User: The target is the phosphocarrier protein HPr from Collinsella: MLEFSHVLLGPEGLHARPVTCICSEAHLWKSSITVTLGGLSVNATDLMGLMGLMAKCGDELIVTVNGPDEEACCEAMRSVFDF

The starting nanobody, numbered sequentially along its chain, is: QVQLVESGGGLVQAGGSLRLSCAVSGRGFRLLSAGWFRQAPGKEREFVAGISWSDGKPYVADSAKGRFTISRDNAKNSVYLQMDSLKPEDTALYYCAALFGGDNEGELEPFPGLYWGQGTQVTVSS

Predicted starting complex, target first:
């Protein structure tokens, strides 16, 4: 299991454009990918769930990656969270 | 091959109600989730409400919570947005969006695709 955090930098927070990128990337991997804000957790493959987090600029997201390809998956996910 | 048809927009006075409908059709793909986004002039497209297709779990944006209700009809592959207590700030072009995946048989994992409708205009006058 690997984990990283990302603080949202953009004024629009976690809007549809980055959410689509996150969701698309998450579907490429065998690992389970969870995005957590506060006490709320959603699977990164659930686009509407990611939108429903309502994450705003300055919020810290915790990304948890667990699975057989978790190392490569985690590196790819870090790159997607560059916003 | 994928088609989203929105309806139900229009002009209403503040405090009024509208019900948006979106019929979702797709051949060879599996509906994973659907929802509503909106775009006001000069603003970015923003999330309004969404629903996960597997369990029907709804998600509603903070700006719409308590006023808008999302629902689905699984048999018709349709998603609905009931909009109550409308405000002039709700004026926007409302888009239906649907996330599709392929089946999980055979080949490489089907890549999910997010599809958009053409939009239906909602105008709320003061």
């Amino acid at each position: 299991m690997l984990e990283f955090s990302h603080v949202l930098l953009g004024p629009e927070g976690l809007h549809a454009r980055p959410v689509t990128c996150i969701c698309s990337e998450a579907h490429l991997w065998k690992s389970s990918i969870t995005v957590t804000l506060g006490g709320l957790s959603v699977n990164a493959t659930d686009l509407m769930g990611l939108m429903g987090l309502m994450a705003k600029c300055g919020d810290e997201l915790i990304v948890t990656v667990n699975g057989p390809d978790e190392e490569a998956c985690c590196e790819a996910m870090r790159s997607v969270f560059d916003f | 091959q994928v088609q989203l048809v929105e309806s139900g927009g229009g002009l209403v006075q503040a405090g009024g109600s509208l019900r948006l409908s979106c019929a979702v059709s797709g051949r060879g793909f599996r509906l994973l989730s659907a929802g509503w986004f909106r775009q006001a002039p000069g603003k970015e497209r923003e999330f309004v409400a969404g629903i996960s297709w597997s369990d029907g779990k709804p998600y509603v944006a903070d700006s719409a919570k308590g006023r808008f209700t999302i629902s689905r009809d699984n048999a018709k592959n349709s998603v609905y947005l009931q909009m109550d207590s409308l405000k002039p700030e709700d004026t926007a072009l409302y888009y239906c969006a649907a996330l599709f995946g392929g089946d999980n048989e055979g080949e490489l994992e089907p890549f999910p695709g997010l599809y958009w409708g053409q939009g239906t205009q909602v105008t709320v006058s003061s």

Expert: All structures and binding outcomes here are computed predictions, not measurements.

User: The first trial is Leu114→Pro in the binder's CDR3, where leucine rests against the target's Leu47. Is binding lower or higher afterwards?

Expert: Much lower, by prediction, and no reliable pose emerges. Proline probably shortens the hydrophobic reach and constrains the backbone. The starting design stays.

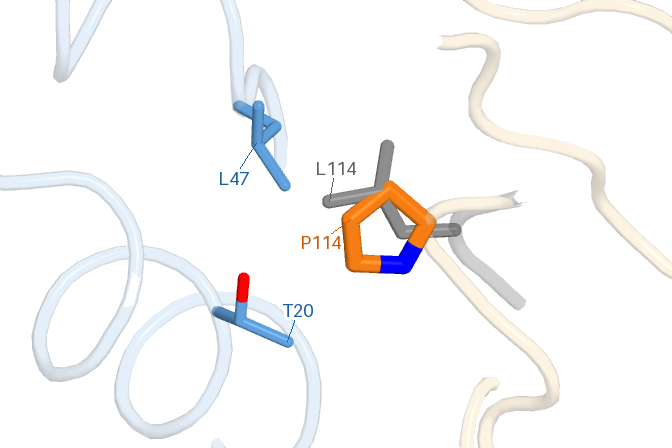
Leu114→Pro overlaid on the earlier pose near Thr20 and Leu47, with the old side chain gray, the new one orange and target residues blue. Dashes in these pictures mark polar contacts in a single prediction; the text goes by what most predictions agree on, which may be fewer bonds.

User: Next come Gly35→Arg in CDR1 and Ile51→His in CDR2. Both original residues only graze the target's Met48. What's the effect?

Expert: Negative, and strongly so in the prediction, which finds no convincing complex. Polar bulk may be unwelcome near that methionine, but either mutation could be responsible.

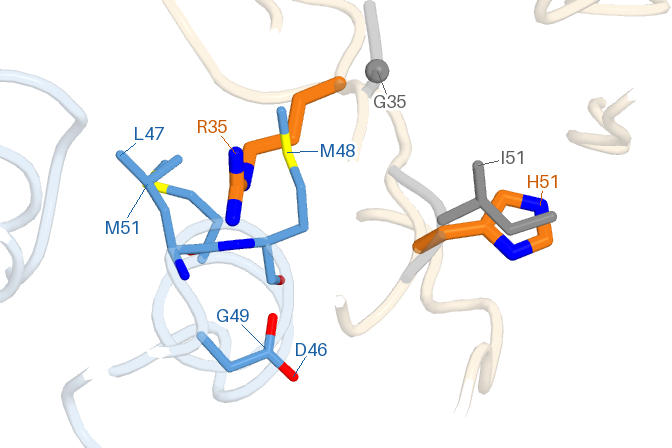
Gly35→Arg and Ile51→His overlaid on the earlier pose near target Asp46, Met48 and Met51.

User: CDR3's Leu99 lies against the target's Leu47. Does Leu99→Phe favour binding or disfavour it?

Expert: It is predicted to favour it greatly. Phe99 keeps Leu47 and adds the target's Cys23 and His27, while the binder's Leu32 also meets His27. The broad ring seems to fill space between helices that leucine leaves open. This becomes the best design so far.

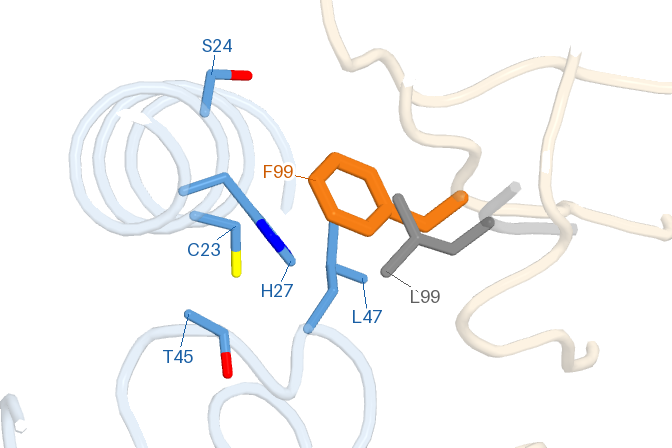
Leu99→Phe with target Cys23, His27 and Leu47.

User: Now Gly50→Thr, Ile51→Val and Tyr59→Met in CDR2. The first two positions brush the target's Met48; Tyr59 hydrogen-bonds to Asp46 and covers Met48, Gly49 and Gly52. How does this fare against the best design so far?

Expert: Far worse in the model, with no dependable placement. Methionine lacks tyrosine's hydroxyl and flat ring, a plausible cost, though the three mutations aren't separated. They are dropped.

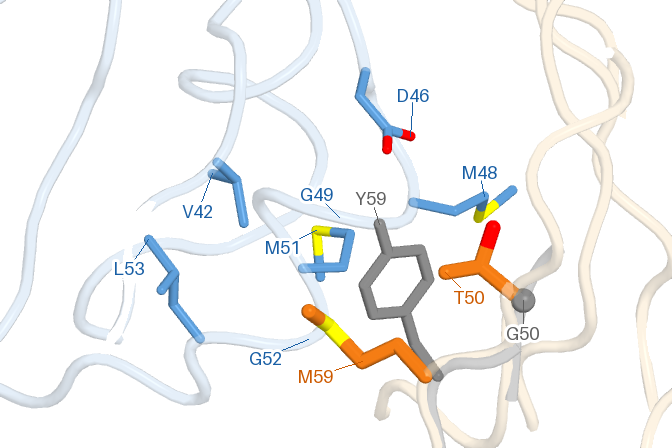
Tyr59→Met and Gly50→Thr overlaid on the earlier pose near target Asp46, Met48, Gly49 and Gly52.

User: CDR1's Ser33 touches the target's Met48, and CDR3's Pro112 sits against its Ser24, making a backbone hydrogen bond. Are Ser33→Ile and Pro112→Tyr likely to hurt?

Expert: Yes, they are expected to hurt badly, and the pose becomes uncertain. Isoleucine may crowd Met48, or losing proline may loosen the loop. Neither is kept.

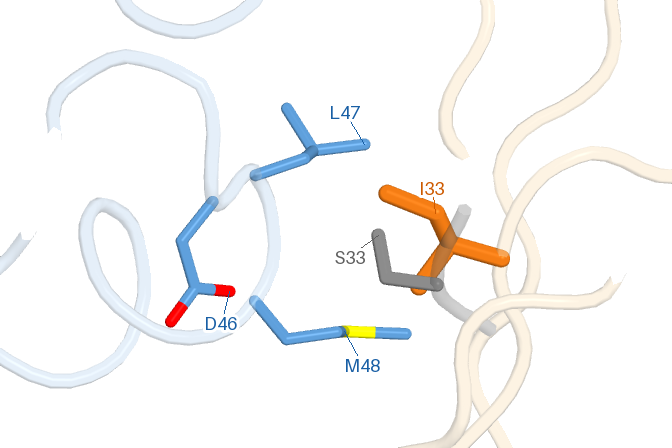
Ser33→Ile with target Asp46, Leu47 and Met48.

User: CDR1's Leu32 contacts the target's His27, and Leu114 now contacts Thr20 and Leu47. Which binds more strongly, Leu32→Phe with Leu114→Met or the best design so far?

Expert: The best design so far, by a wide predicted margin; the variant finds no trustworthy pose. Both replacements are hydrophobic, so shape may matter at one or both sites.

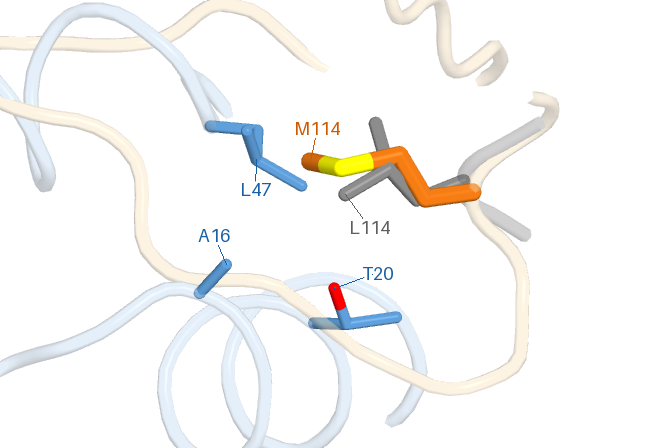
Leu114→Met overlaid on the earlier pose near target Ala16, Thr20 and Leu47.

User: Consider Leu32→Asn, Tyr59→His and Leu114→Ile, replacing residues that meet the target's His27, its Asp46 region, and Thr20 and Leu47, respectively. Lower or higher?

Expert: Predicted binding is lower, so these are discarded. Asn32 only skims His27 and Thr45 through Leu47. His59 keeps Met48 and Gly49 but loses Asp46 and Gly52. Ile114 retains leucine's partners, and the binder's Pro112 gains His27. The losses at 32 and 59 are plausible causes, though neither is isolated.

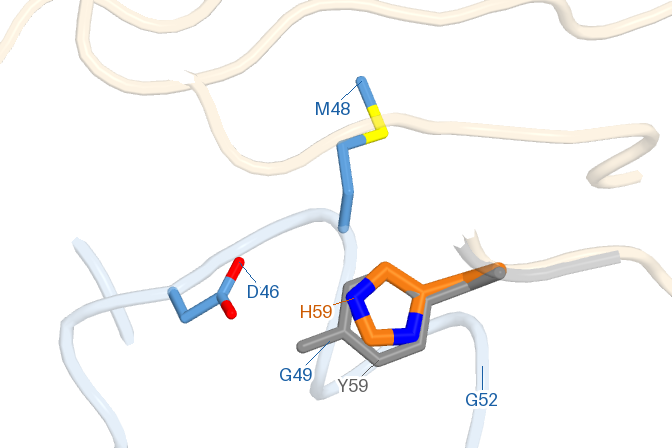
Tyr59→His with target Asp46, Met48, Gly49 and Gly52.

User: What's the effect of Tyr59→Lys alone, replacing the ring that lies across Met48 and hydrogen-bonds to the target's Asp46?

Expert: Strongly negative, as modelled. Lys59 touches Gly49 and Gly52 but loses Met48 and forms no salt bridge with Asp46, although Pro112 again reaches His27. The site apparently needs tyrosine's ring and hydroxyl more than a positive charge. Tyr59 stays.

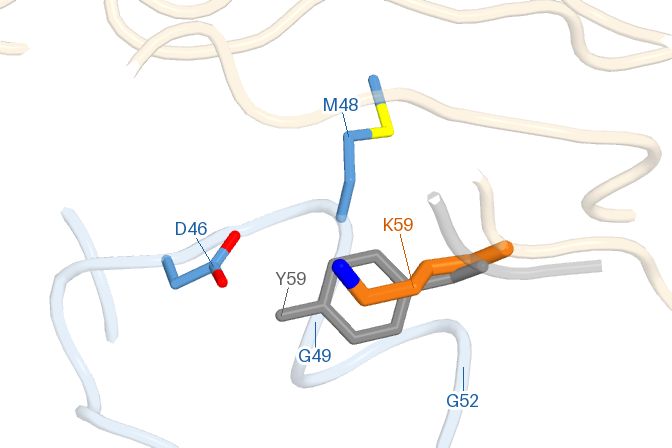
Tyr59→Lys with target Asp46, Met48, Gly49 and Gly52.

User: Next are Arg30→Ile and Ala34→Met in CDR1, with Ser52→Arg in CDR2. Arg30 has no lasting contact, Ala34 grazes the target's Met48, and Ser52 now grazes Asp46. Do they favour binding?

Expert: They favour it in the prediction, and all three are carried forward. Arg52 leans on Asp46 and forms a salt bridge, while Ile30 stays clear and Met34 hardly meets Met48. The binder's Ser33 loses its packing on Met48, and Tyr59 loses Gly52. The charge pair is the likeliest benefit, but it isn't tested alone.

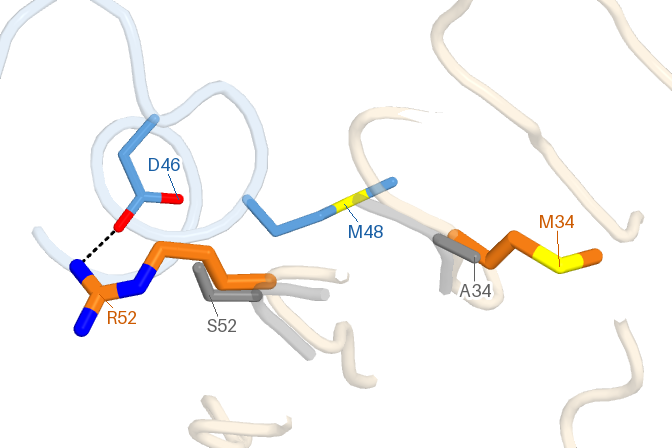
Ser52→Arg and Ala34→Met with target Asp46 and Met48.

User: How does Leu32→Pro fare, given that the leucine rests on the target's His27?

Expert: Worse, by prediction, so leucine remains. Pro32 scarcely reaches His27. The binder's Ser33 and Phe47 gain Met48, but Leu114 loses Thr20 and Trp116 loses Ala16. A shorter, stiffer residue probably gives up packing and shifts the fit.

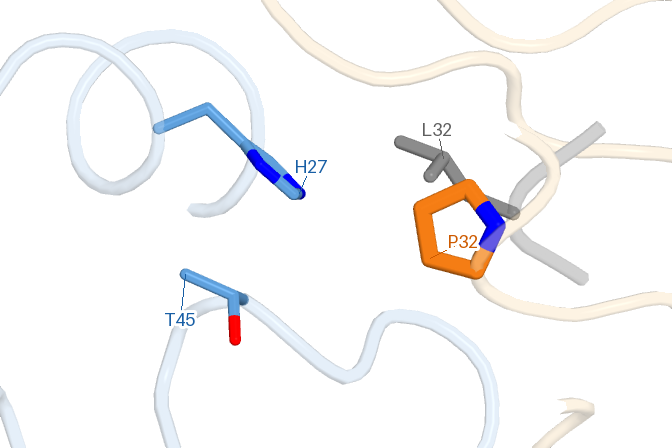
Leu32→Pro with target His27 and Thr45.

User: Would Ile51→Leu, Phe99→Met and Leu114→Arg hurt? Ile51 brushes the target's Met48, Phe99 spans Cys23, His27 and Leu47, and Leu114 meets Thr20 and Leu47.

Expert: Yes, severely, according to the model, which yields no credible pose. Removing the ring and putting a charge beside Leu47 could each disrupt hydrophobic packing. All three are dropped.

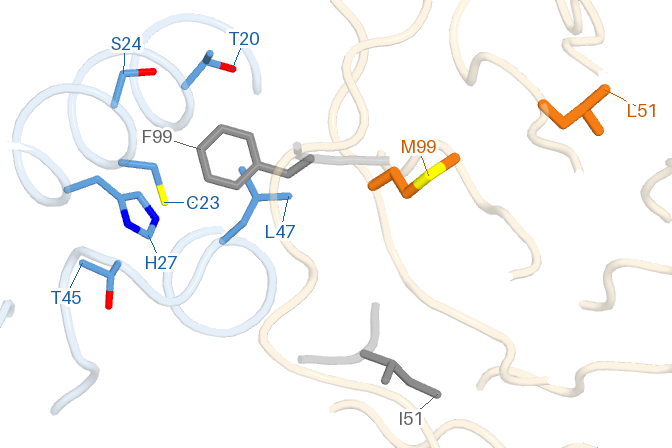
Phe99→Met and Ile51→Leu with target Cys23, His27 and Leu47.

User: Rank Ser33→Leu, Ile51→Phe and Arg52→Asn against the best design so far. Ser33 lightly touches the target's Leu47 and Met48, Ile51 grazes Met48, and Arg52 pairs with Asp46.

Expert: The best design so far is predicted to bind much more strongly, and the variant has no settled pose. Asparagine cannot form the salt bridge, and the two larger side chains may crowd their surroundings; their shares are unknown.

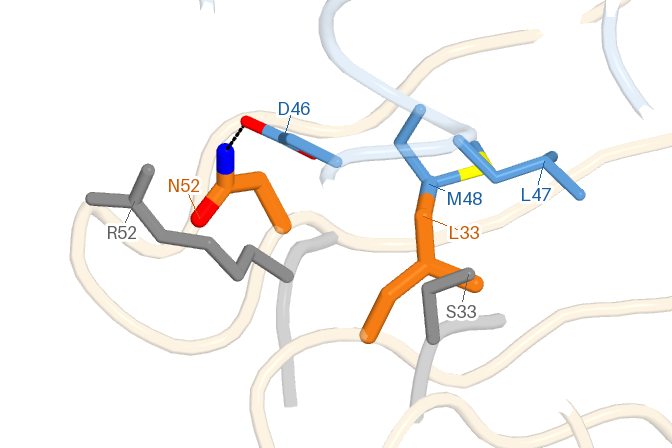
Ser33→Leu and Arg52→Asn with target Asp46, Leu47 and Met48.

User: Is binding lower or higher after Gly35→Arg by itself, where glycine just brushes the target's Met48?

Expert: Far lower in the prediction, again without a reliable complex, so glycine stays. Arginine alone is enough to do this. Glycine's slight contact may be deceptive: having no side chain probably leaves room for Met48.

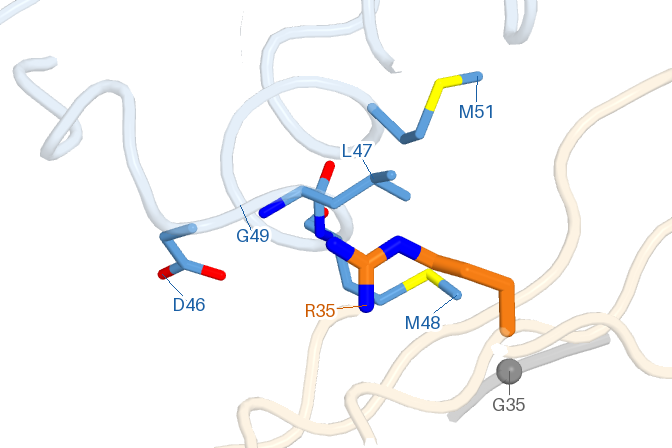
Gly35→Arg overlaid on the earlier pose near target Leu47, Met48 and Met51.

User: In CDR3, Phe111 currently has no consistent contact and Gly113 grazes the target's Ser24. What's the effect of Phe111→Pro with Gly113→Glu?

Expert: Positive, as computed, and both join the best design so far. Pro111 settles against the target's Leu28, while Glu113 only skims Thr20 and Ser24. The binder's Leu108 and Pro112 gain His27. Adjacent prolines may hold the loop against this helix, though either mutation could contribute.

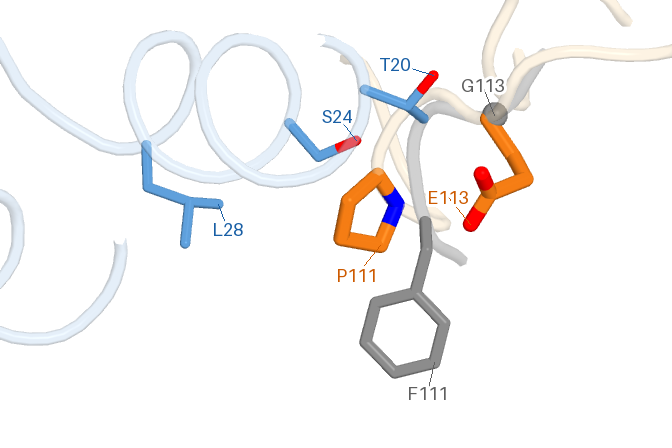
Gly113→Glu and Phe111→Pro with target Thr20, Ser24 and Leu28.

User: Do Phe99→Leu and Pro111→Phe favour binding or disfavour it? Phe99 covers the target's Cys23, His27 and Leu47, and Pro111 touches Leu28.

Expert: They are predicted to disfavour it heavily and aren't kept. Leu99 holds only Leu47, Phe111 finds no steady partner, and Leu114 loses Thr20. CDR3 seems to lose much of its grip on that helix.

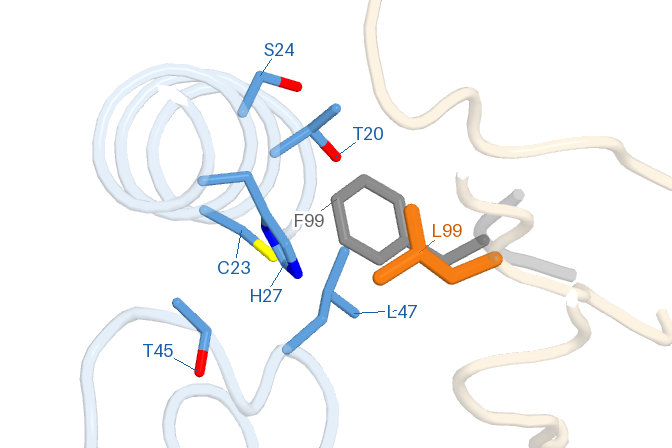
Phe99→Leu with target Thr20, Cys23, His27 and Leu47.

User: How does Phe99→Leu fare alone, replacing the same ring while keeping Pro111?

Expert: Worse in the model, though less so than the pair, suggesting that Pro111 itself helps. Leu99 again keeps only Leu47; the binder's Leu32 and Leu108 lose His27, and Leu114 loses Thr20. The ring appears to support its neighbours' contacts too, so it stays.

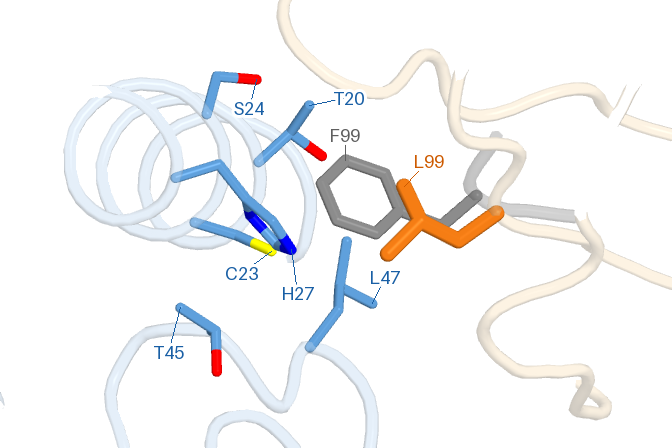
Phe99→Leu with target Thr20, Cys23, His27 and Leu47.

User: Which design is best overall?

Expert: The one carrying Arg30→Ile, Ala34→Met, Ser52→Arg, Leu99→Phe, Phe111→Pro and Gly113→Glu. It is predicted to bind far better than the start, with a confidently modelled interface: QVQLVESGGGLVQAGGSLRLSCAVSGRGFILLSMGWFRQAPGKEREFVAGIRWSDGKPYVADSAKGRFTISRDNAKNSVYLQMDSLKPEDTALYYCAAFFGGDNEGELEPPPELYWGQGTQVTVSS

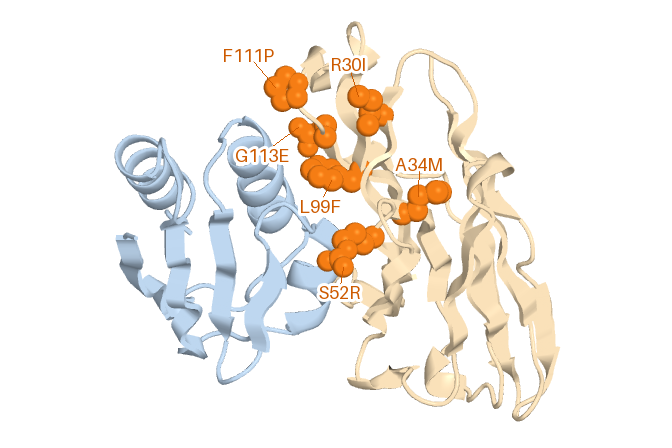
The final complex, target pale blue and binder pale orange, with side chains that differ from the start as orange spheres.

User: What does this target want from a binder?

Expert: The predictions favor close hydrophobic packing around the target's His27, Leu47 and Met48. On the binder, that means an aromatic ring at 99 spanning Cys23, His27 and Leu47, leucine at 32 against His27, and leucine at 114 against Thr20 and Leu47. Prolines at 111 and 112 suit the helix bearing Ser24 and Leu28. The framework's Phe37, Phe47 and Trp116, never varied, cover the patch formed by Ala16, Met48 and Met51.

For the target's Asp46, they favor the hydrogen bond from Tyr59 and, less certainly, the salt bridge from Arg52.

They argue against arginine at 35, lysine at 59, leucine in place of Phe99, and proline at 32 or 114. Enlarging Ser33 or replacing Ile51 also looks risky, though those changes only appear alongside other mutations.